The target was segregation and condensation protein B from Eubacteriaceae: MEIKKKQAIIEGLLFAAGEAVSIKEIARILKQNVKETEKIIKEMQDLFNKEERGIQIKRIGEKYQLATKEEYYDYIKKIMIPKTSSGLSKAALETLAIIAYKQPVTRMEIESIRGVKCEKSIQTLMDKSLIKDVGRLDSPGKPILYGTTEDFLRYIGIESLDQLPNSEINLEEDGQIIE

The starting design was a 94-residue minibinder: MDRKEFKEKLKKRLKEKFGDYPKFEEIADIVMKLFDILINGDDDDDDEFEKLMKRLMELRDSPDPDDEDGRDKLRELNKQVFTDLLSIVIFVLR

Predicted complex (target, then binder):
Amino acid sequence: MEIKKKQAIIEGLLFAAGEAVSIKEIARILKQNVKETEKIIKEMQDLFNKEERGIQIKRIGEKYQLATKEEYYDYIKKIMIPKTSSGLSKAALETLAIIAYKQPVTRMEIESIRGVKCEKSIQTLMDKSLIKDVGRLDSPGKPILYGTTEDFLRYIGIESLDQLPNSEINLEEDGQIIE
Amino acid sequence: MDRKEFKEKLKKRLKEKFGDYPKFEEIADIVMKLFDILINGDDDDDDEFEKLMKRLMELRDSPDPDDEDGRDKLRELNKQVFTDLLSIVIFVLR
Repeated sequence: MEIKKKQAIIEGLLFAAGEAVSIKEIARILKQNVKETEKIIKEMQDLFNKEERGIQIKRIGEKYQLATKEEYYDYIKKIMIPKTSSGLSKAALETLAIIAYKQPVTRMEIESIRGVKCEKSIQTLMDKSLIKDVGRLDSPGKPILYGTTEDFLRYIGIESLDQLPNSEINLEEDGQIIE
Repeated sequence: MDRKEFKEKLKKRLKEKFGDYPKFEEIADIVMKLFDILINGDDDDDDEFEKLMKRLMELRDSPDPDDEDGRDKLRELNKQVFTDLLSIVIFVLR
């Protein structure tokens, strides 16, 4: 099989997967060893970077995926802006903060902290994919437990919940000393 | 610490760490306005709050594409700003 045909197959695999694909899986499908497959993909990466294309191949550990090029982000984000452009209301941000710091947490627990009903705020955050159902409390009524999503991490700009300020400590100004 | 002291401490910290970063003055101004709305609790400010949040997200998502150093600095400032917003909310709810 010619190298250009193998590269076309790899491009198709990465496109169809829609997520990162392991080098072992790509090599298995092509019926060749990992080292030869890595060499072919390296040539693809160099070609994609050299050409005026909107996409590149990124390596993440032992996996590869298609991604857009960072240099075109300002254009590409415009097709996405209507989906992600609305700001949060005061009520929604308050509800989000409580969930981020107290998760897993029920609606009743959130309402207890806020002092007002939060059903609308929760629905707004669910609609924006910033929070999710992470389970059910084992108590009468089996109320939903809420937590944050991967989209929340991107919205705030952190890599993990550990990067929240005072993630294990209340704010220094609320009089608590604990972490 | 009362709310006025917290606001001044936050403003001073941001200025000291990020005062010469790209877009700092507009971002800091928005953060202080958001703080004021959070502490006042006025429901009439919901439209203004959403506009400020939207503007803050626009500033985060529109770095100068020709300035890699400025992009990194803006990313760093925005990470601090959005995590500070969560801290402000928790402070106000106490």

The site combined a largely hydrophobic helical surface (target Leu93, Ala97, Ile98, Tyr101, Phe152, Tyr155 and Ile156) with the charged Lys90 and Glu94 and a loop around Gly87. Binder helix 4 lay along the hydrophobic surface, helix 3 met the loop and Tyr155, and helix 2 reached Lys90. All structures and outcomes here were computed, not measured.

The first mutant combined Phe6Lys, at a helix 1 position without stable target contact, with Ser87Gln in helix 4, where serine grazed target Tyr101, Pro165 and Leu171. The predicted consequence was strengthened binding. Lys6 packed against target Leu171 and Gln87 against Pro165, suggesting that longer reach helped, while binder Asp43 gained a salt bridge to target Lys90. Both mutations were kept.

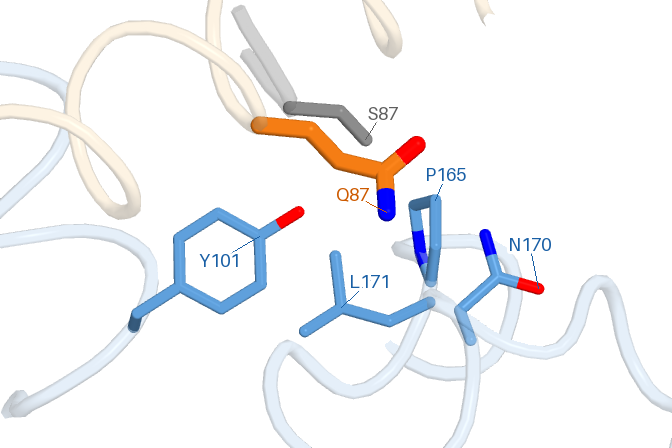
Ser87Gln, with the old side chain gray, the new one orange, and target Tyr101, Pro165 and Leu171 blue. Each close-up shows one of several predicted models, with close polar atoms joined by dashes; the discussion ignores those that don't recur across predictions.

Next came Met53Trp, Lys54Asp, Leu86Tyr and Gln87Leu. Met53 and Lys54 had bordered target Gly87, Leu86 had nestled among Ala97, Tyr101, Phe152 and Ile156, and Gln87 had met Pro165. Modelled binding deteriorated sharply versus the running best. The binder shifted, and Tyr86 lost target Phe152 and Ile156, perhaps because that pocket suited a bulky, polar-tipped ring poorly.

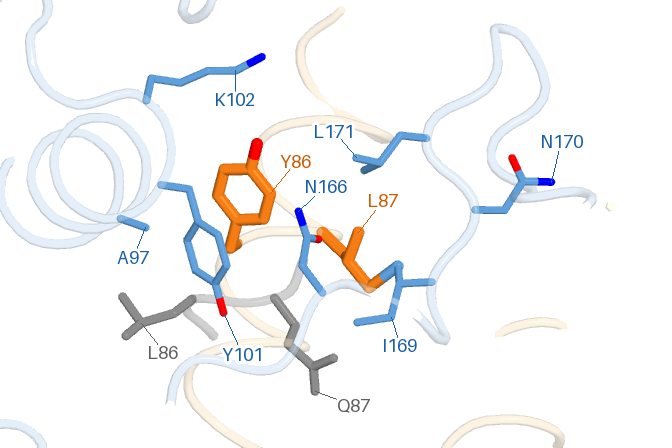
Leu86Tyr and Gln87Leu near target Ala97, Tyr101, Ile169 and Leu171.

Arg13Gln, Met57Leu, Asp61Glu and Lys79Tyr replaced residues touching, respectively, target Glu173, Ser85 and Tyr155, Ser85 (faintly), and Ile158. On this prediction, they would make binding weaker. Tyr79 added a hydrogen bond to the backbone of target Gln163, but Gln13 left Glu173; losing a positive charge beside that acid may have contributed.

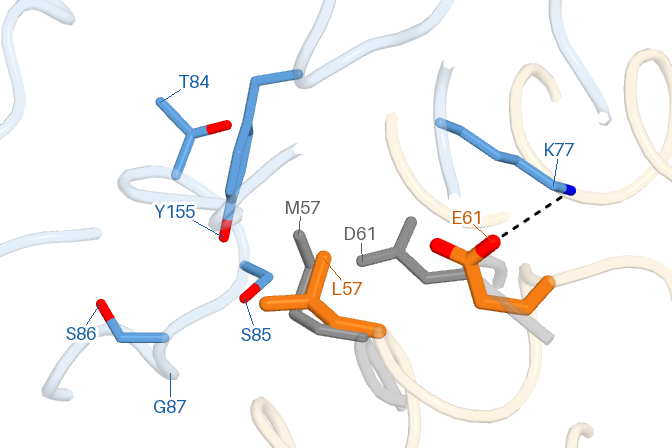
Met57Leu and Asp61Glu near target Lys77, Ser85, Ser86 and Tyr155, with the old binder overlaid on the new pose.

Arg13Met, Ile90Glu and Leu93Gln altered the contact with target Glu173 and two in helix 4: Ile90 on target Ala97 and Tyr101, and binder Leu93 on Ile98 and Ile113. Compared with the running best, they produced much looser predicted binding. Glu90 lost Ala97, and Gln93 lost Ile113 while hydrogen bonding to the backbone of target Glu94. Polar groups probably paid a price for shedding water against this hydrophobic surface.

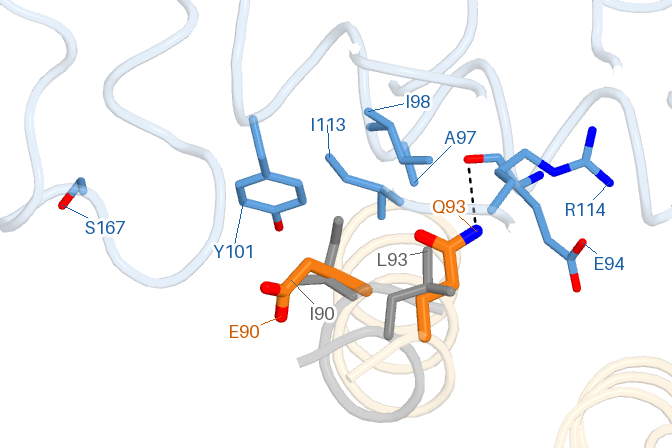
Leu93Gln and Ile90Glu near target Glu94, Ala97, Ile98, Tyr101 and Ile113.

Arg60Lys, Leu85Ile, Leu86Val and Val89Gln followed. Arg60 had hydrogen bonded to the target backbone at Thr84, Arg154 and Tyr155, Leu85 had brushed target Leu93, Leu86 had filled its pocket, and Val89 had covered target Leu93, Glu94 and Ala97. The computed consequence was greatly weakened binding. The binder could not be placed reliably, so an underfilled pocket or lost hydrogen bonds were only possible explanations.

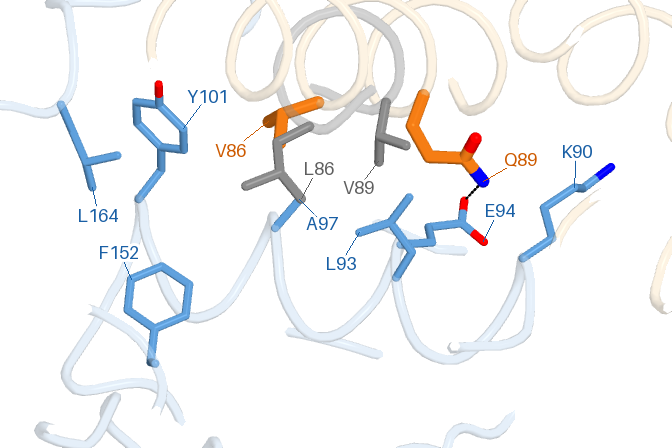
Leu86Val and Val89Gln with target Leu93, Glu94, Ala97 and Phe152.

Asp45Pro changed a loop residue without a lasting target partner, Lys54Asn one that grazed target Gly87, and Phe82Leu one resting on Ile156. Predicted binding improved over the running best. Asn54 hydrogen bonded to the Gly87 backbone and Leu82 retained Ile156. The short amide plausibly suited the target loop, and proline may have stiffened the binder's own. All three were carried forward.

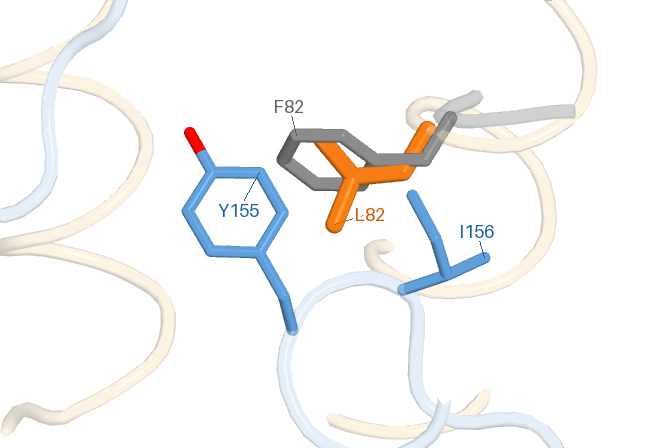
Phe82Leu beside target Tyr155 and Ile156.

Ile37Trp, Asn54Leu, Leu86Phe and Ile90Val altered the contacts with target Lys90, the Gly87 backbone, the Phe152 pocket, and Ala97 and Tyr101. On this prediction, binding would be far weaker. Phe86 reached additional target residues, but Leu54 could not make the hydrogen bond, Val90 left Ala97, and Trp37 only skimmed Lys90. Broader packing at one position apparently did not offset these losses.

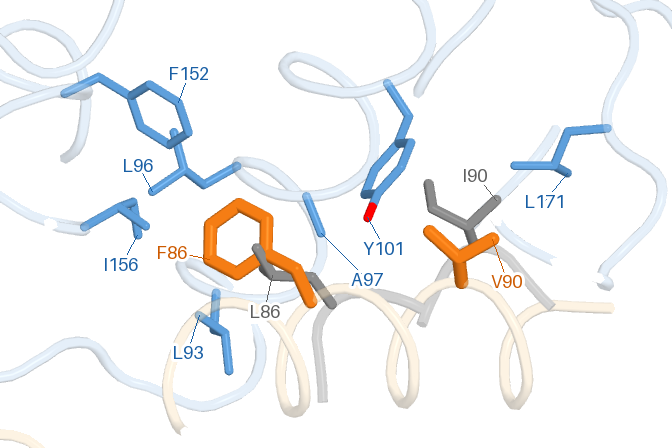
Leu86Phe and Ile90Val near target Ala97, Tyr101, Phe152 and Ile156.

Glu48Lys, at a position without steady contact, came with Met57Phe and Val89Ala. Met57 had touched target Tyr155, and Val89 target Leu93, Glu94 and Ala97. Compared with the running best, the mutant produced roughly equivalent modelled binding and was not kept. Phe57 added target Ser86 and Gly87 while Ala89 held only Glu94, so gains and losses may have cancelled, or each mattered little.

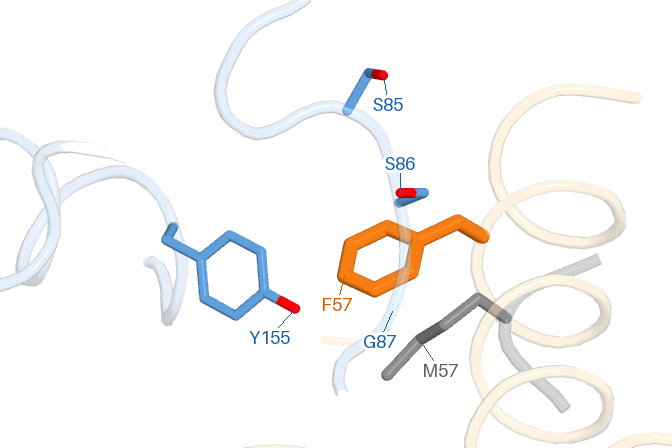
Met57Phe beside target Ser86, Gly87 and Tyr155.

Leu38Lys, Glu50Lys, Glu58Met and Arg60Tyr came together. Leu38 had met target Lys90, Glu50 Leu88 and Ser89, and Arg60 the Tyr155 backbone; Glu58 had no regular partner. The predicted consequence was severely weakened binding. No dependable arrangement of the complex emerged, though new lysines near target Lys90 could have been repelled.

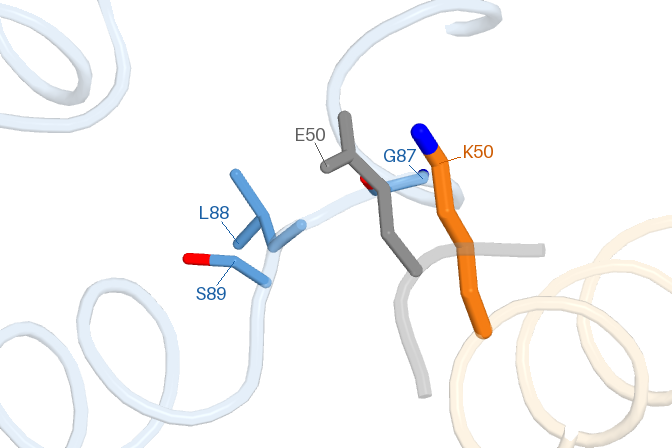
Glu50Lys with target Gly87, Leu88 and Ser89.

Val89Ala returned with Ile90Leu, changing the helix 4 pair that covered target Leu93, Glu94, Ala97 and Tyr101. Computed binding held about steady, and the running best stood. Ala89 again touched only Glu94, while Leu90 traded Ala97 for Ile98 and kept Tyr101. This patch seemed to tolerate some nonpolar reshaping.

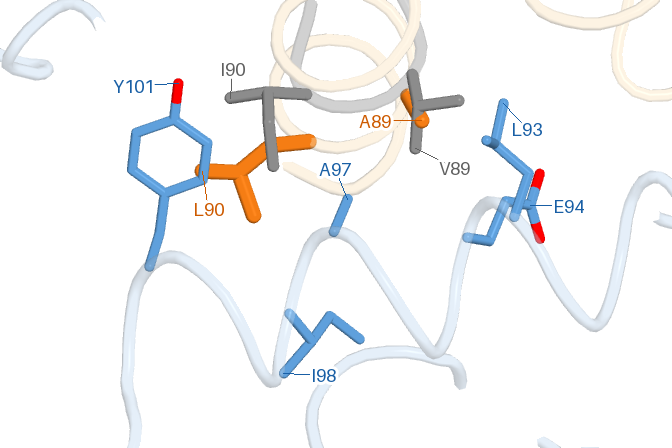
Ile90Leu and Val89Ala near target Glu94, Ala97, Ile98 and Tyr101.

Met57Phe was then paired with Ile90Leu, replacing the residues on target Tyr155 and on Ala97 and Tyr101. On this prediction, binding would be little different, and neither was retained. Phe57 added target Ser86 and Leu90 kept isoleucine's partners, consistent with conservative exchanges.

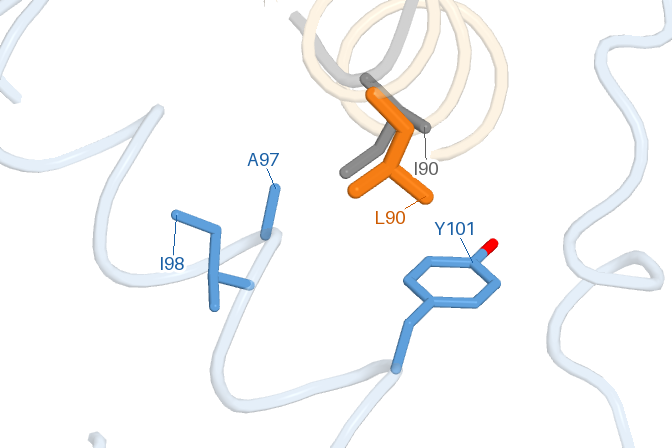
Ile90Leu beside target Ala97, Ile98 and Tyr101.

Phe49Leu, Asn54Pro and Leu82Ala replaced a ring lying on target Ser89, Lys90 and Leu93, the amide bonded to Gly87, and the leucine on Ile156. Against the running best, they produced much looser predicted binding. The binder's placement became uncertain. Smaller side chains probably gave up packing, and proline may have distorted helix 3.

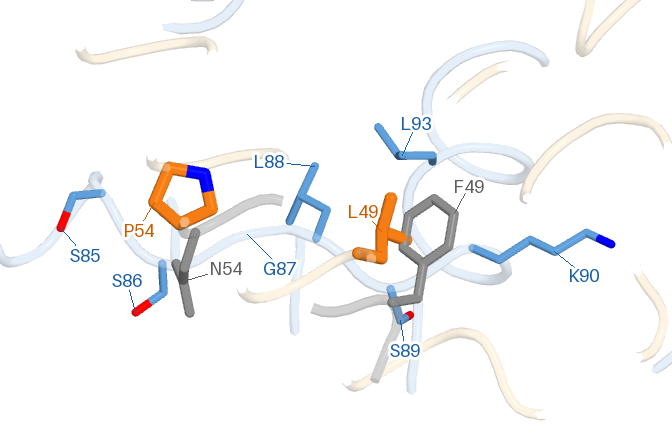
Phe49Leu and Asn54Pro with target Gly87, Ser89, Lys90 and Leu93.

Another mutant combined Val31Ala, Leu34Met, Met57Phe and Asp66Asn; of the old residues, only Met57 consistently touched the target, at Tyr155. The modelled consequence was strengthened binding, and all four were kept. Phe57 spanned target Ser86 and Tyr155, binder Met53 gained Leu88 and Tyr155, and binder Leu38 gained target Leu93. Since earlier Met57Phe mutants had been neutral, the other mutations may have adjusted the helices indirectly, but the contacts did not settle the cause.

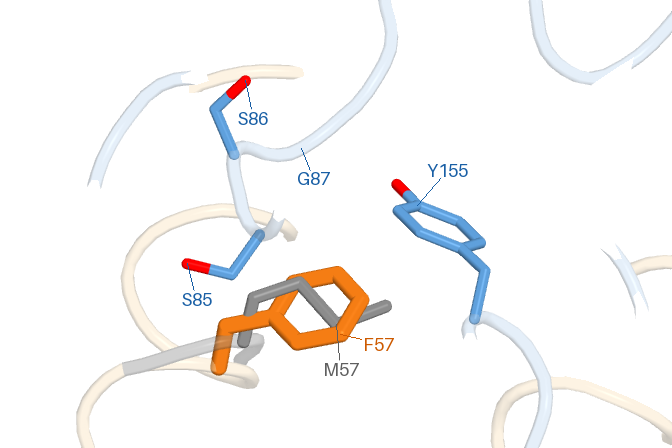
Met57Phe near target Ser85, Ser86, Gly87 and Tyr155.

Leu38Lys, Asn54Glu, Phe57Gln and Ile90Leu changed the partners of target Leu93, Gly87, Ser86 and Tyr155, and Ala97 and Tyr101. Predicted binding deteriorated versus the running best. Lys38 formed a salt bridge with target Glu94 and Gln57 bonded to the Tyr155 backbone, but the binder moved and the Gly87 hydrogen bond disappeared. The new polar contacts seemingly did not compensate.

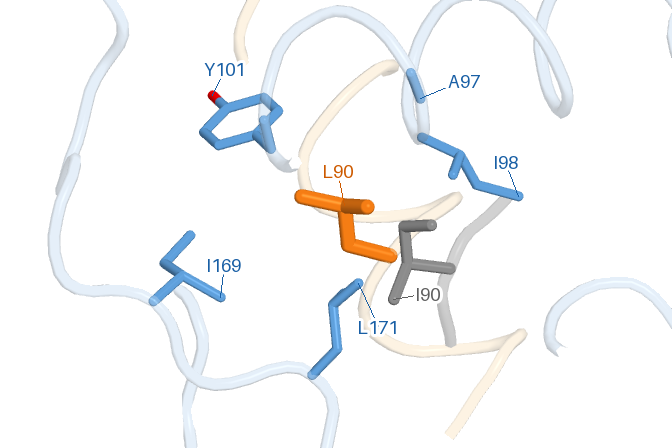
Ile90Leu near target Ala97, Tyr101, Ile169 and Leu171.

Asp72Glu and Ile88Leu, at helix 4 positions without stable target contact, accompanied Ile90Leu over target Ala97 and Tyr101. On this prediction, binding would be essentially no different, so the running best stayed. Glu72 and Leu88 remained unengaged and Leu90 kept the same partners, which likely explained the result.

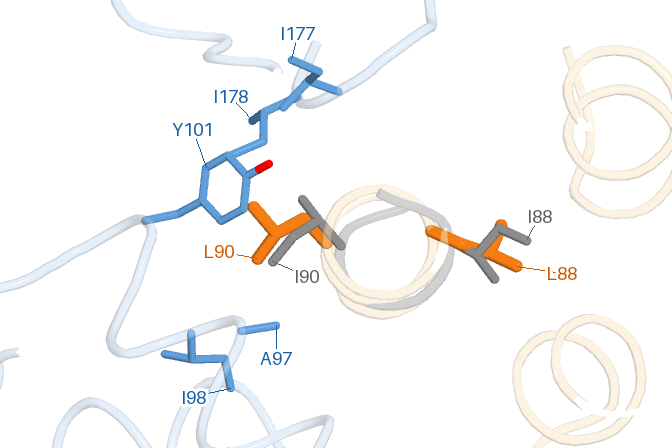
Ile90Leu and Ile88Leu with target Ala97, Ile98 and Tyr101.

The best design overall carried Phe6Lys, Val31Ala, Leu34Met, Asp45Pro, Lys54Asn, Met57Phe, Asp66Asn, Phe82Leu and Ser87Gln. It was predicted to bind far better than the start, with a confidently modelled interface.

Its sequence was: MDRKEKKEKLKKRLKEKFGDYPKFEEIADIAMKMFDILINGDDDPDDEFEKLMNRLFELRDSPDPNDEDGRDKLRELNKQVLTDLLQIVIFVLR

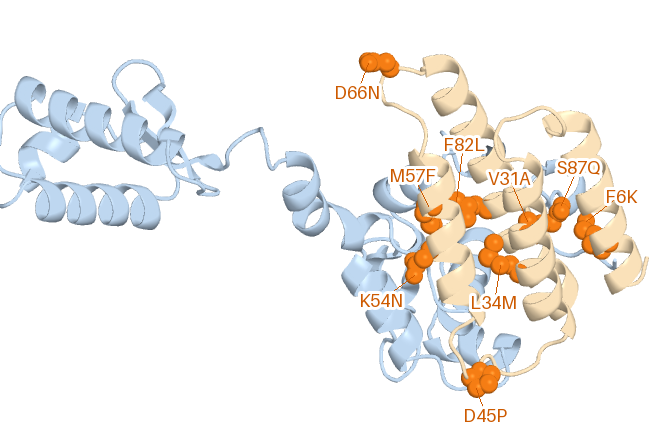
The final complex, with the target pale blue, the binder pale orange and side chains differing from the start as orange spheres.

The predictions favored an aliphatic face on binder helix 4: Leu82 on target Ile156, Leu86 among Ala97, Phe152 and Ile156, isoleucine or leucine at 90 against Tyr101, and binder Leu93 on Ile98 and Ile113. Position 89 accepted valine or alanine, and Gln87 met target Pro165. On helix 3, the favored arrangement put Phe49 against target Lys90 and Leu93, Met53 and Phe57 between the target loop and Tyr155, and Asn54 in a hydrogen bond with the Gly87 backbone.

The predictions disfavored mutants with an aromatic residue or valine at binder position 86, polar residues at 89, 90 or 93, lysine at 38 or 50, shrinkage at both 49 and 82, or a replacement for Asn54. Because every mutant carried several mutations, these preferences remained inferences from combinations.